# Editing a minibinder against phosphoglucomutase 2

The target is phosphoglucomutase 2.

Target sequence: MCCTSVLDKDGVSAAAIAGEMVSFLATKNKSLSQKLSAIYEEYGYHISKNSYFICHDQKVIHSLFERLRNFSGKPDSYPTECGRFCISAVRDLTTGYDSNQPDNKAVLPTSRSSQMITFTFSNGCVATMRTSGTEPKIKYYTELCAAPGNSDVTHLKKELDDLVEAIIENFFEPTKNKLQPKPE

Starting binder sequence: QFRFFEFLLSDGGDIKFQTRILRNMLKVLEYLPKVLKNPNPSPQDYRRLRDALDDLWDALSRYFRQQQ

Computed backbone of the complex, before any changes:
């Protein structure tokens, strides 16, 4: 692979594997755009907001996620809301808990050595908080899908932006935990 | 790679996975020229491309690991 001059060192392994994929994708850009548009027409618009905080202190990372597992001082309890947003389901692939399963046991692979909690909100948003395997990052992935025919993207974006701010304030607590924001 | 691209564009696939991967691939294609075709890419241009590639790789890795 010869693309290291294009990417910083944090993305080197992803770039090495994606090099052939990027060449192929360049030939297929129109097909990809057309498929995504077709999905949006049939299944609704899908928006996402992904970012991370930098944290070098593994004890802080551990306590951040343990707080989410014992929320508001209640043992073995996940949050039921985040700001004004109600949580309808929780899947914790670190501990193997899944509120959508009859026995609360996740069917997806779990790992005690990495952090991964997914919250499903009543408004249809899905938010995942996880650790990076090779970097001192606490990542979050959020997404919201509109009902088919709903073209109010501005409202959807505001709803997602508000959810992300609530997650930052209530779950990450970056000032309390001395988390560094993603570089600009 | 050819067979994965066919799965990605298929009508019977996992819509949430297809949407997530398509979105990430299109972000890579949006940011890539800003780095490769620009004689002076900004640090922000590099970070956006790196983050898009990371997000794509993370989504692909999670999906394929979960199929095992």
């Amino acid at each position: 692979m010869c693309c290291t001059s294009v990417l910083d060192k944090d993305g080197v392994s992803a770039a090495a594997i994606a090099g052939e994929m990027v060449s192929f994708l360049a030939t297929k850009n129109k097909s990809l755009s057309q498929k995504l548009s077709a999905i949006y027409e049939e299944y609704g618009y899908h928006i996402s907001k992904n970012s991370y905080f930098i944290c070098h202190d593994q004890k802080v990372i551990h306590s951040l996620f343990e707080r989410l597992r014992n929320f508001s001082g209640k043992p073995d309890s996940y949050p039921t809301e985040c700001g004004r947003f109600c949580i309808s389901a929780v899947r914790d692939l670190t501990t193997g808990y899944d509120s959508n399963q009859p026995d609360n046991k996740a069917v997806l692979p779990t790992s005690r050595s990495s952090q991964m909690i997914t919250f499903t909100f009543s408004n249809g948003c899905v938010a995942t908080m996880r650790t990076s395997g090779t970097e001192p990052k606490i990542k979050y992935y959020t997404e919201l899908c509109a009902a088919p025919g709903n073209s109010d993207v501005t409202h959807l974006k505001k709803e997602l932006d508000d959810l992300v701010e609530a997650i930052i304030e209530n779950f990450f607590e970056p000032t309390k935990n001395k988390l560094q924001p993603k570089p600009e | 790679q050819f067979r994965f691209f066919e799965f990605l564009l298929s009508d019977g696939g996992d819509i949430k996975f297809q949407t997530r991967i398509l979105r990430n691939m299109l972000k890579v294609l949006e940011y890539l020229p800003k780095v490769l075709k620009n004689p002076n890419p900004s640090p922000q241009d590099y970070r956006r491309l790196r983050d898009a590639l990371d997000d794509l790789w993370d989504a692909l890795s999670r999906y394929f690991r979960q199929q095992q």

All structures and binding outcomes here are computational predictions, not measurements.

## 1. Phe5 to Leu

Phe5, in the binder's first helix, lies against the target's Phe24, Lys28 and Leu32. With Phe5 to Leu, predicted binding holds steady.

The leucine still reaches target Phe24 and Lys28 but falls short of Leu32. In this pose a smaller hydrophobic side chain seems to do most of what the ring does. The starting design remains the parent, the design on which the next edit is made.

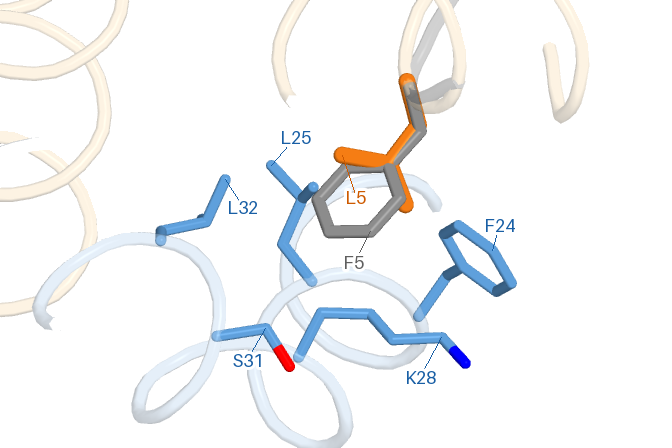
Binder Phe5 to Leu near target Phe24, Lys28 and Leu32, with the old side chain gray, the new one orange and the target's residues blue. Throughout, dashed lines are the polar contacts of just the one model drawn; a bond that most other predictions lack is treated as absent in the text.

## 2. Asp51 to Phe

Asp51, in the binder's third helix, forms a salt bridge with target Lys182. Asp51 to Phe is predicted to be unfavorable for binding.

The variant cannot be placed reliably on the target, so there are no new contacts to read. A plausible explanation is that a bulky, uncharged ring cannot stand in for a carboxylate paired with lysine. Asp51 stays.

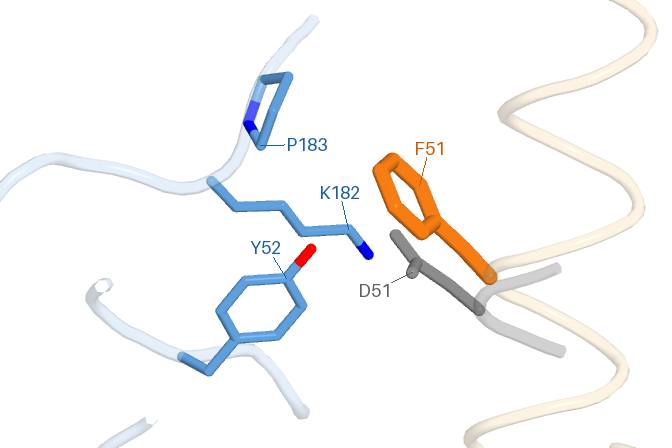
Binder Asp51 to Phe, with target Tyr52, Lys182 and Pro183.

## 3. Leu22 to Val

Leu22, in the binder's second helix, nestles among target Leu32, Lys35 and Leu36. The prediction for Leu22 to Val: probably a neutral change.

Valine keeps both target leucines and lets go of Lys35, while binder Leu56 picks up target Met21. Preserving the hydrophobic contact with the two leucines may be enough here. The parent is unchanged.

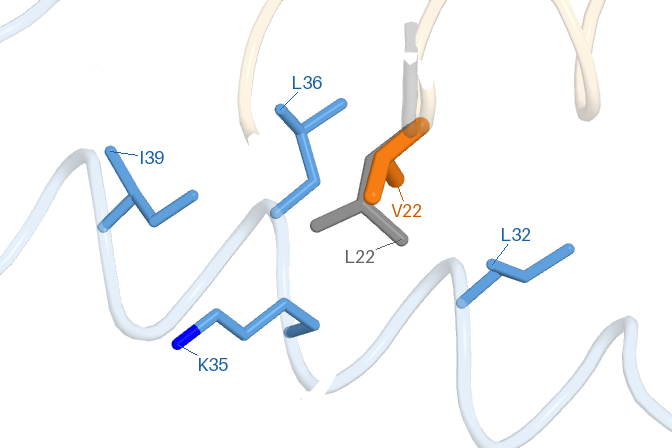
Binder Leu22 to Val, with target Leu32, Lys35, Leu36 and Ile39.

## 4. Tyr46 to Leu

Tyr46 sits in the binder's third helix and makes no consistent contact with the target. When it becomes leucine, the design is expected to bind about as well as before.

The leucine finds no lasting partner either, which suggests that this position contributes little to the interface. The edit is not kept.

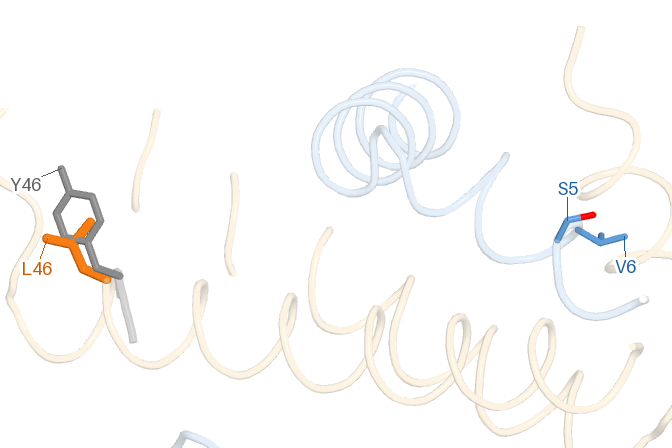
Binder Tyr46 to Leu, with target Ser5 and Val6.

## 5. Arg23 to Asn

From the binder's second helix, Arg23 leans on target His46 and hydrogen bonds to both His46 and Ser48. Computed binding by the Arg23 to Asn variant resembles that of the parent.

Asparagine touches target Leu36 and hydrogen bonds to Tyr40 instead, and binder Leu26 loses touch with target Ser33. One set of polar contacts appears to substitute for another. The parent keeps its arginine.

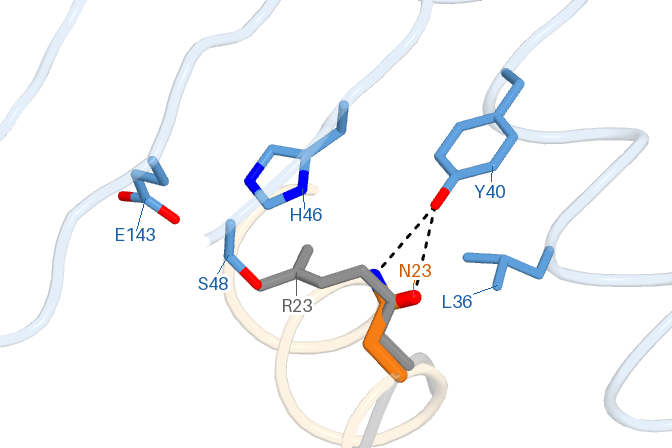
Binder Arg23 to Asn, with target Leu36, Tyr40, His46 and Ser48.

## 6. Leu22 to Gln, Val35 to Ala and Gln66 to Leu

In the binder's second helix, Leu22 contacts target Leu32, Lys35 and Leu36, while Val35 has no regular partner on the target. Gln66, in its third helix, rests on target Leu108. With these three edits together, predicted binding weakens.

No dependable arrangement of the complex emerges, and the loss cannot be assigned to one edit. My suspicion falls on binder Gln22, which brings a polar amide to a hydrophobic patch that accepts both leucine and valine. None of the three is carried forward.

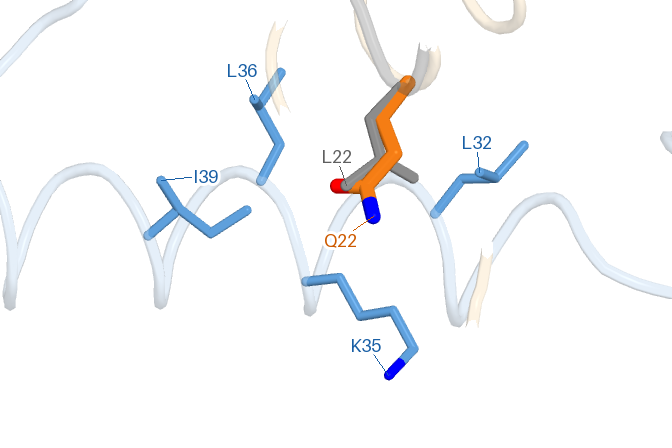
Binder Leu22 to Gln, with target Leu32, Lys35, Leu36 and Ile39.

## 7. Thr19 to Val

Thr19, in the binder's second helix, touches target His46. Thr19 to Val is predicted to be favorable for binding.

Valine keeps that contact and adds target Leu36 and Ile39. Nearby, binder Arg23 gives up its contacts with target His46 and settles against Leu36. Threonine and valine have nearly the same shape, so the gain probably comes from presenting a methyl in place of a hydroxyl to these nonpolar side chains. This variant becomes the parent.

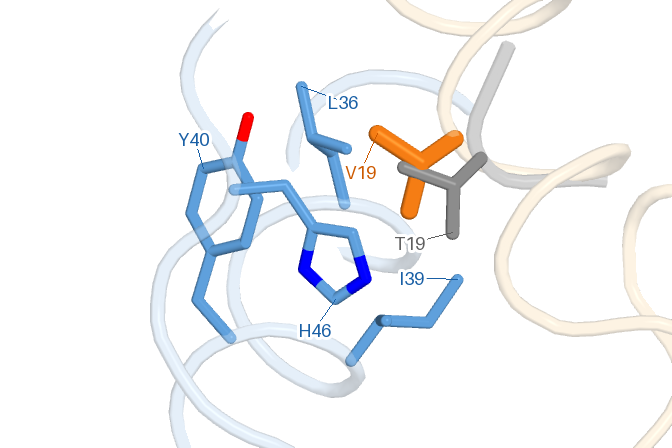
Binder Thr19 to Val, with target Leu36, Ile39, Tyr40 and His46.

## 8. Met25 to Ala

Met25 extends from the binder's second helix to target Leu32. The prediction for Met25 to Ala: probably a much better binder.

Alanine sits against a different target residue, Ala18, and the changes spread well beyond it. Binder Phe2 gains target Ser23 and Thr27, and binder Phe5 gains target Ile17. Meanwhile binder Ser10 loses its backbone hydrogen bond to target Lys35, and binder Val19 loses target Ile39.

I read this as a reseating of the binder. The long methionine may have acted as a wedge, and a lone methyl would let the helices settle onto the target helix that carries Ile17 and Ala18. The new parent has both Val19 and Ala25.

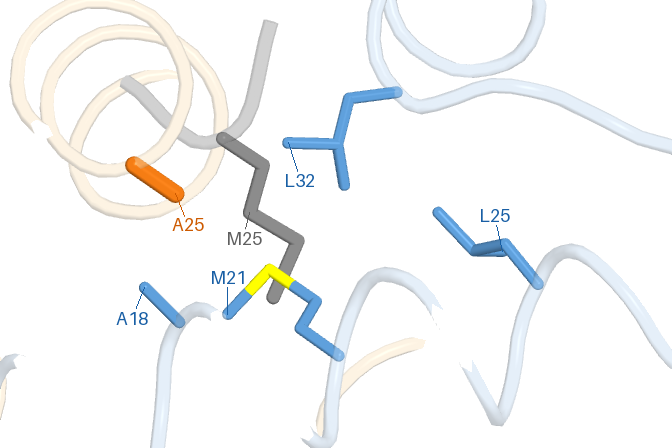
Binder Met25 to Ala, with target Ala18, Met21, Leu25 and Leu32.

## 9. Phe5 to Leu, Leu9 to Phe and Lys16 to Arg

In the binder's first helix, Phe5 now contacts target Ile17, Glu20, Met21 and Phe24. Binder Leu9 touches target Phe24 and Leu25 and makes a backbone hydrogen bond to Lys35. Lys16, in the binder's second helix, only grazes target His46, Val126 and Glu143. After all three edits, the design is predicted to bind better.

Binder Leu5 keeps all the old partners except target Ile17, and binder Phe9 lies against target Met21, Phe24 and Lys35. Binder Arg16 forms a salt bridge with target Glu143. Elsewhere, binder Phe4, Gln18 and Leu22 gain target Ile17, Ile39 and Met21, respectively. Binder Phe2 and Val28 lose target Thr27 and Ala18, and the salt bridge from binder Asp11 to target Lys35 disappears.

The new charge pair could explain the gain, as could moving the aromatic ring one turn along the helix. Phe5 to Leu alone was neutral, but on a parent with different contacts, so the credit cannot be divided. All three edits pass into the parent.

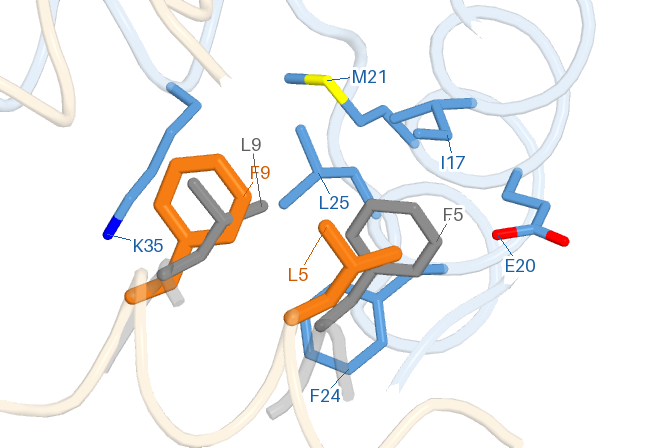
Binder Phe5 to Leu and Leu9 to Phe, with target Ile17, Glu20, Met21, Phe24, Leu25 and Lys35.

## 10. Asp54 to Phe

Asp54, in the binder's third helix, forms a salt bridge with target Lys137 but also lies near the like charge of Glu135. Modelled binding by the Asp54 to Phe variant trails that of the parent.

The ring rests on target Ser132 and Lys139, and the bridge to Lys137 is gone. Binder Asp58 loses target Tyr141 and cedes its bridge with Lys139 to binder Asp55. Binder Arg62 ends up near the like-charged target Arg130, and binder Phe4 leaves target Ile17. Disturbing this charged network probably costs more than relieving one repulsion returns. Asp54 stays.

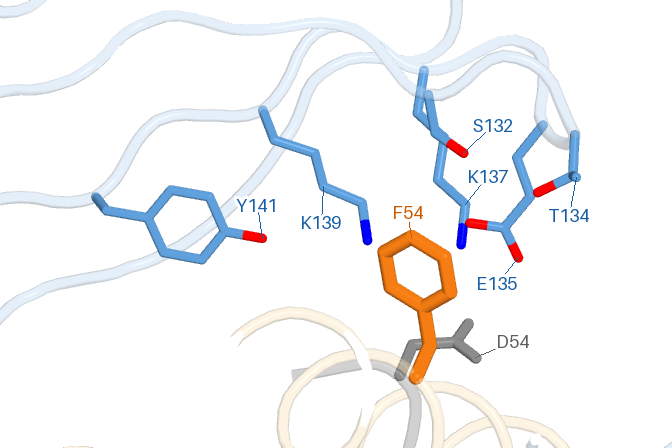
Binder Asp54 to Phe, with target Ser132, Glu135, Lys137, Lys139 and Tyr141.

## 11. Glu6 to Thr

Glu6, in the binder's first helix, lies against target Phe24. With Glu6 to Thr, computed binding is essentially unchanged.

Threonine touches the same ring, so the contact seems to need neither the charge nor the length of glutamate. The parent stands.

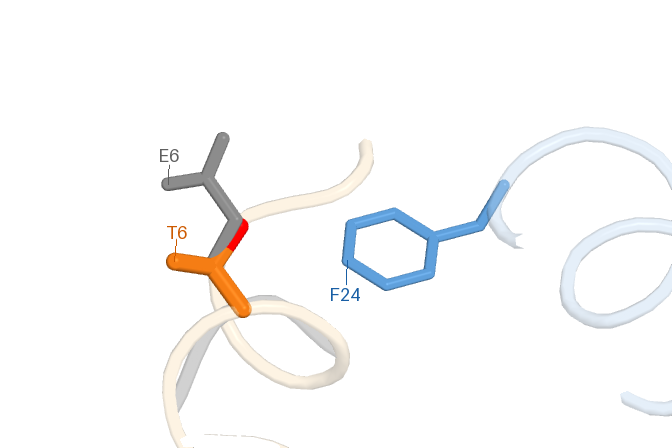
Binder Glu6 to Thr, with target Phe24.

## 12. Gln1 to Arg, Ile15 to Pro and Leu26 to Met

Gln1, at the binder's amino terminus, has no persistent target contact. In its second helix, Ile15 touches target Tyr43 and Leu26 touches target Leu32. Together, the three edits are predicted to be neutral for binding.

On the binder, Arg1 remains unengaged, Pro15 keeps target Tyr43, and Met26 reaches target Ser33 as well as Leu32. Binder Arg50 also gains a salt bridge to target Glu135, and binder Arg65 meets target Leu93. Proline may be tolerated because it sits near the start of the helix. The added contacts bring no clear benefit, though opposing effects could be cancelling. None of the edits is kept.

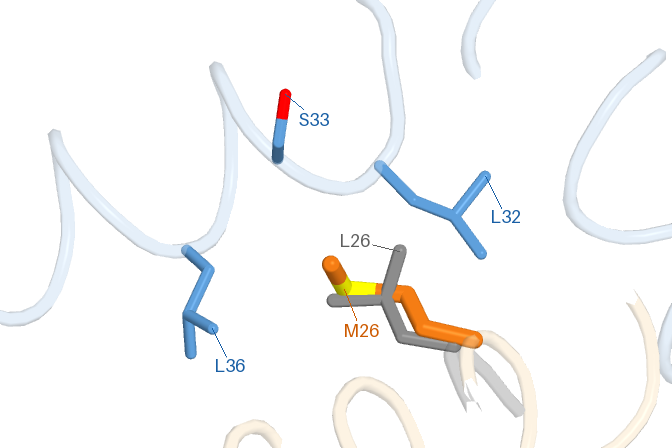
Binder Leu26 to Met, with target Leu32, Ser33 and Leu36.

## 13. Arg20 to Glu

Arg20, in the binder's second helix, forms a salt bridge with target Glu143. The prediction for Arg20 to Glu: probably a worse binder.

The glutamate finds no stable partner, and a new contact between binder Ile15 and target Ile39 does not compensate. The likely trouble is the charge reversal, which both removes an attraction and brings an acid toward target Glu143. Arg20 stays.

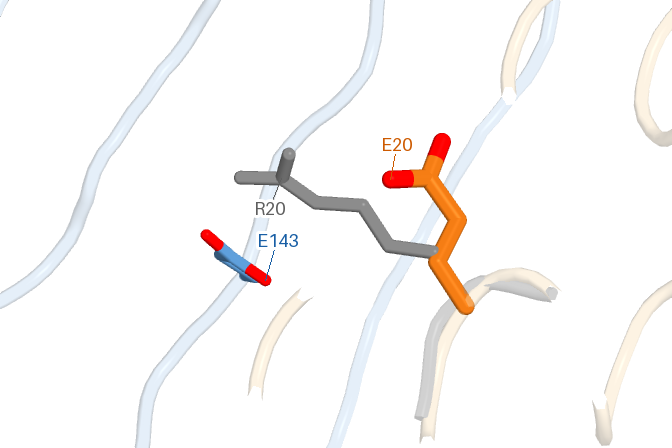
Binder Arg20 to Glu, with target Glu143.

## 14. Arg62 to Asp

Arg62, in the binder's third helix, rests on target Met116. After Arg62 to Asp, the design is expected to bind about as well as before.

The aspartate forms a salt bridge with target Arg130, and binder Arg50 and Asp54 gain bridges to target Glu135 and Lys139, respectively. However, binder Arg20 loses target Glu143 and sits near the positive Arg130. These changes may offset one another. They also suggest that the penalty in variant 13 could involve more than a missing bridge. The parent is retained.

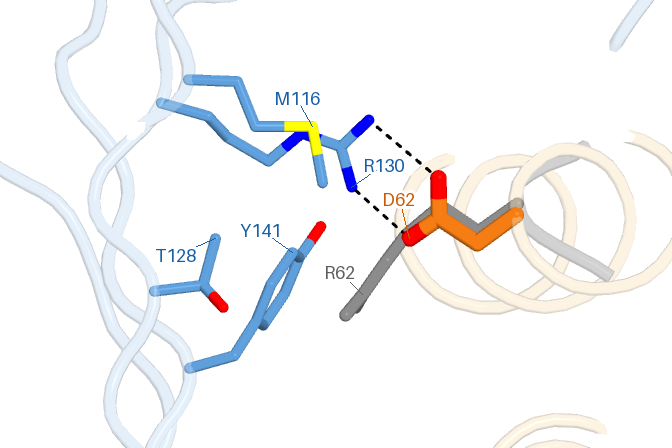
Binder Arg62 to Asp, with target Met116, Thr128, Arg130 and Tyr141.

## 15. Trp57 to Glu

Trp57, in the binder's third helix, covers target Asp10, Ser13 and Ala14 and hydrogen bonds to Asp10. Predicted binding by the Trp57 to Glu variant is close to that of the parent.

Glutamate keeps only target Asp10, now as a like-charged neighbor. Binder Leu29 loses target Val22, and binder Asp58 loses its bridge to target Lys139. Binder Arg50 may compensate, since it now lies on target Val6, hydrogen bonds to its backbone and pairs with target Asp8. Even so, the contacts do not fully explain why so drastic an edit is tolerated. It is not carried forward.

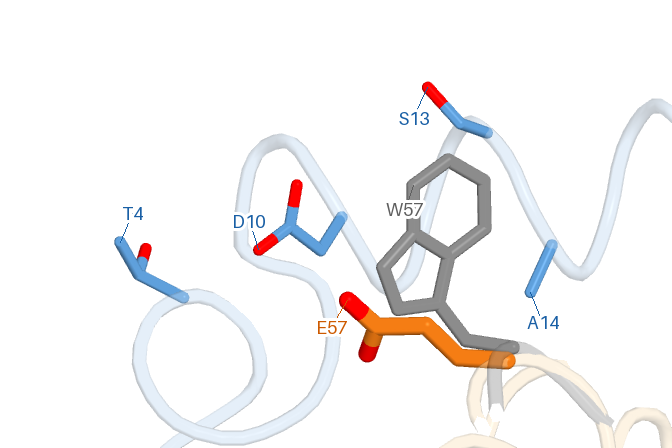
Binder Trp57 to Glu, with target Thr4, Asp10, Ser13 and Ala14.

## The final design

The best design is variant 9, which carries Phe5 to Leu, Leu9 to Phe, Lys16 to Arg, Thr19 to Val and Met25 to Ala. It is predicted to bind far better than the starting design, and its interface is modelled with confidence.

Final binder sequence: QFRFLEFLFSDGGDIRFQVRILRNALKVLEYLPKVLKNPNPSPQDYRRLRDALDDLWDALSRYFRQQQ

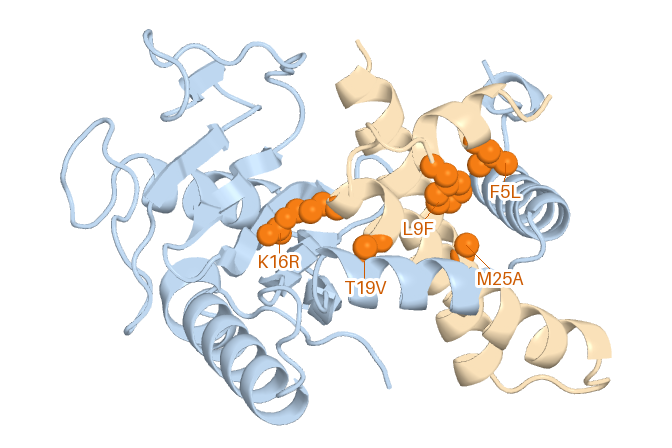
The whole final complex, with the target pale blue, the binder pale orange and the side chains that differ from the start as orange spheres.

## What this target wants from a binder

The predictions favor a close hydrophobic fit against the target's helical surface, from Ile17 to Phe24 and from Leu32 to Tyr40. The clearest single-edit gains come from a small residue at binder position 25, which finally rests on target Met21, and from nonpolar valine at 19, beside target Leu36. Binder position 22 accepts leucine or valine in the starting pose. Leucine at 5 and phenylalanine at 9 cover target Met21 and Phe24, though their benefit is seen only together with arginine at 16.

Across the target's strands and loops, the predictions favor complementary charge. Binder Arg16 and Arg20 face target Glu143, while binder Asp51, Asp54 and Asp58 meet the basic cluster of target Arg130, Lys137, Lys139 and Lys182. Binder positions 6, 46, 57 and 62 each tolerate the one replacement tried.

The predictions argue against a long side chain like methionine at binder position 25, an acid at 20, and phenylalanine in place of the aspartates at 51 or 54. More tentatively, they also disfavor a polar side chain at 22.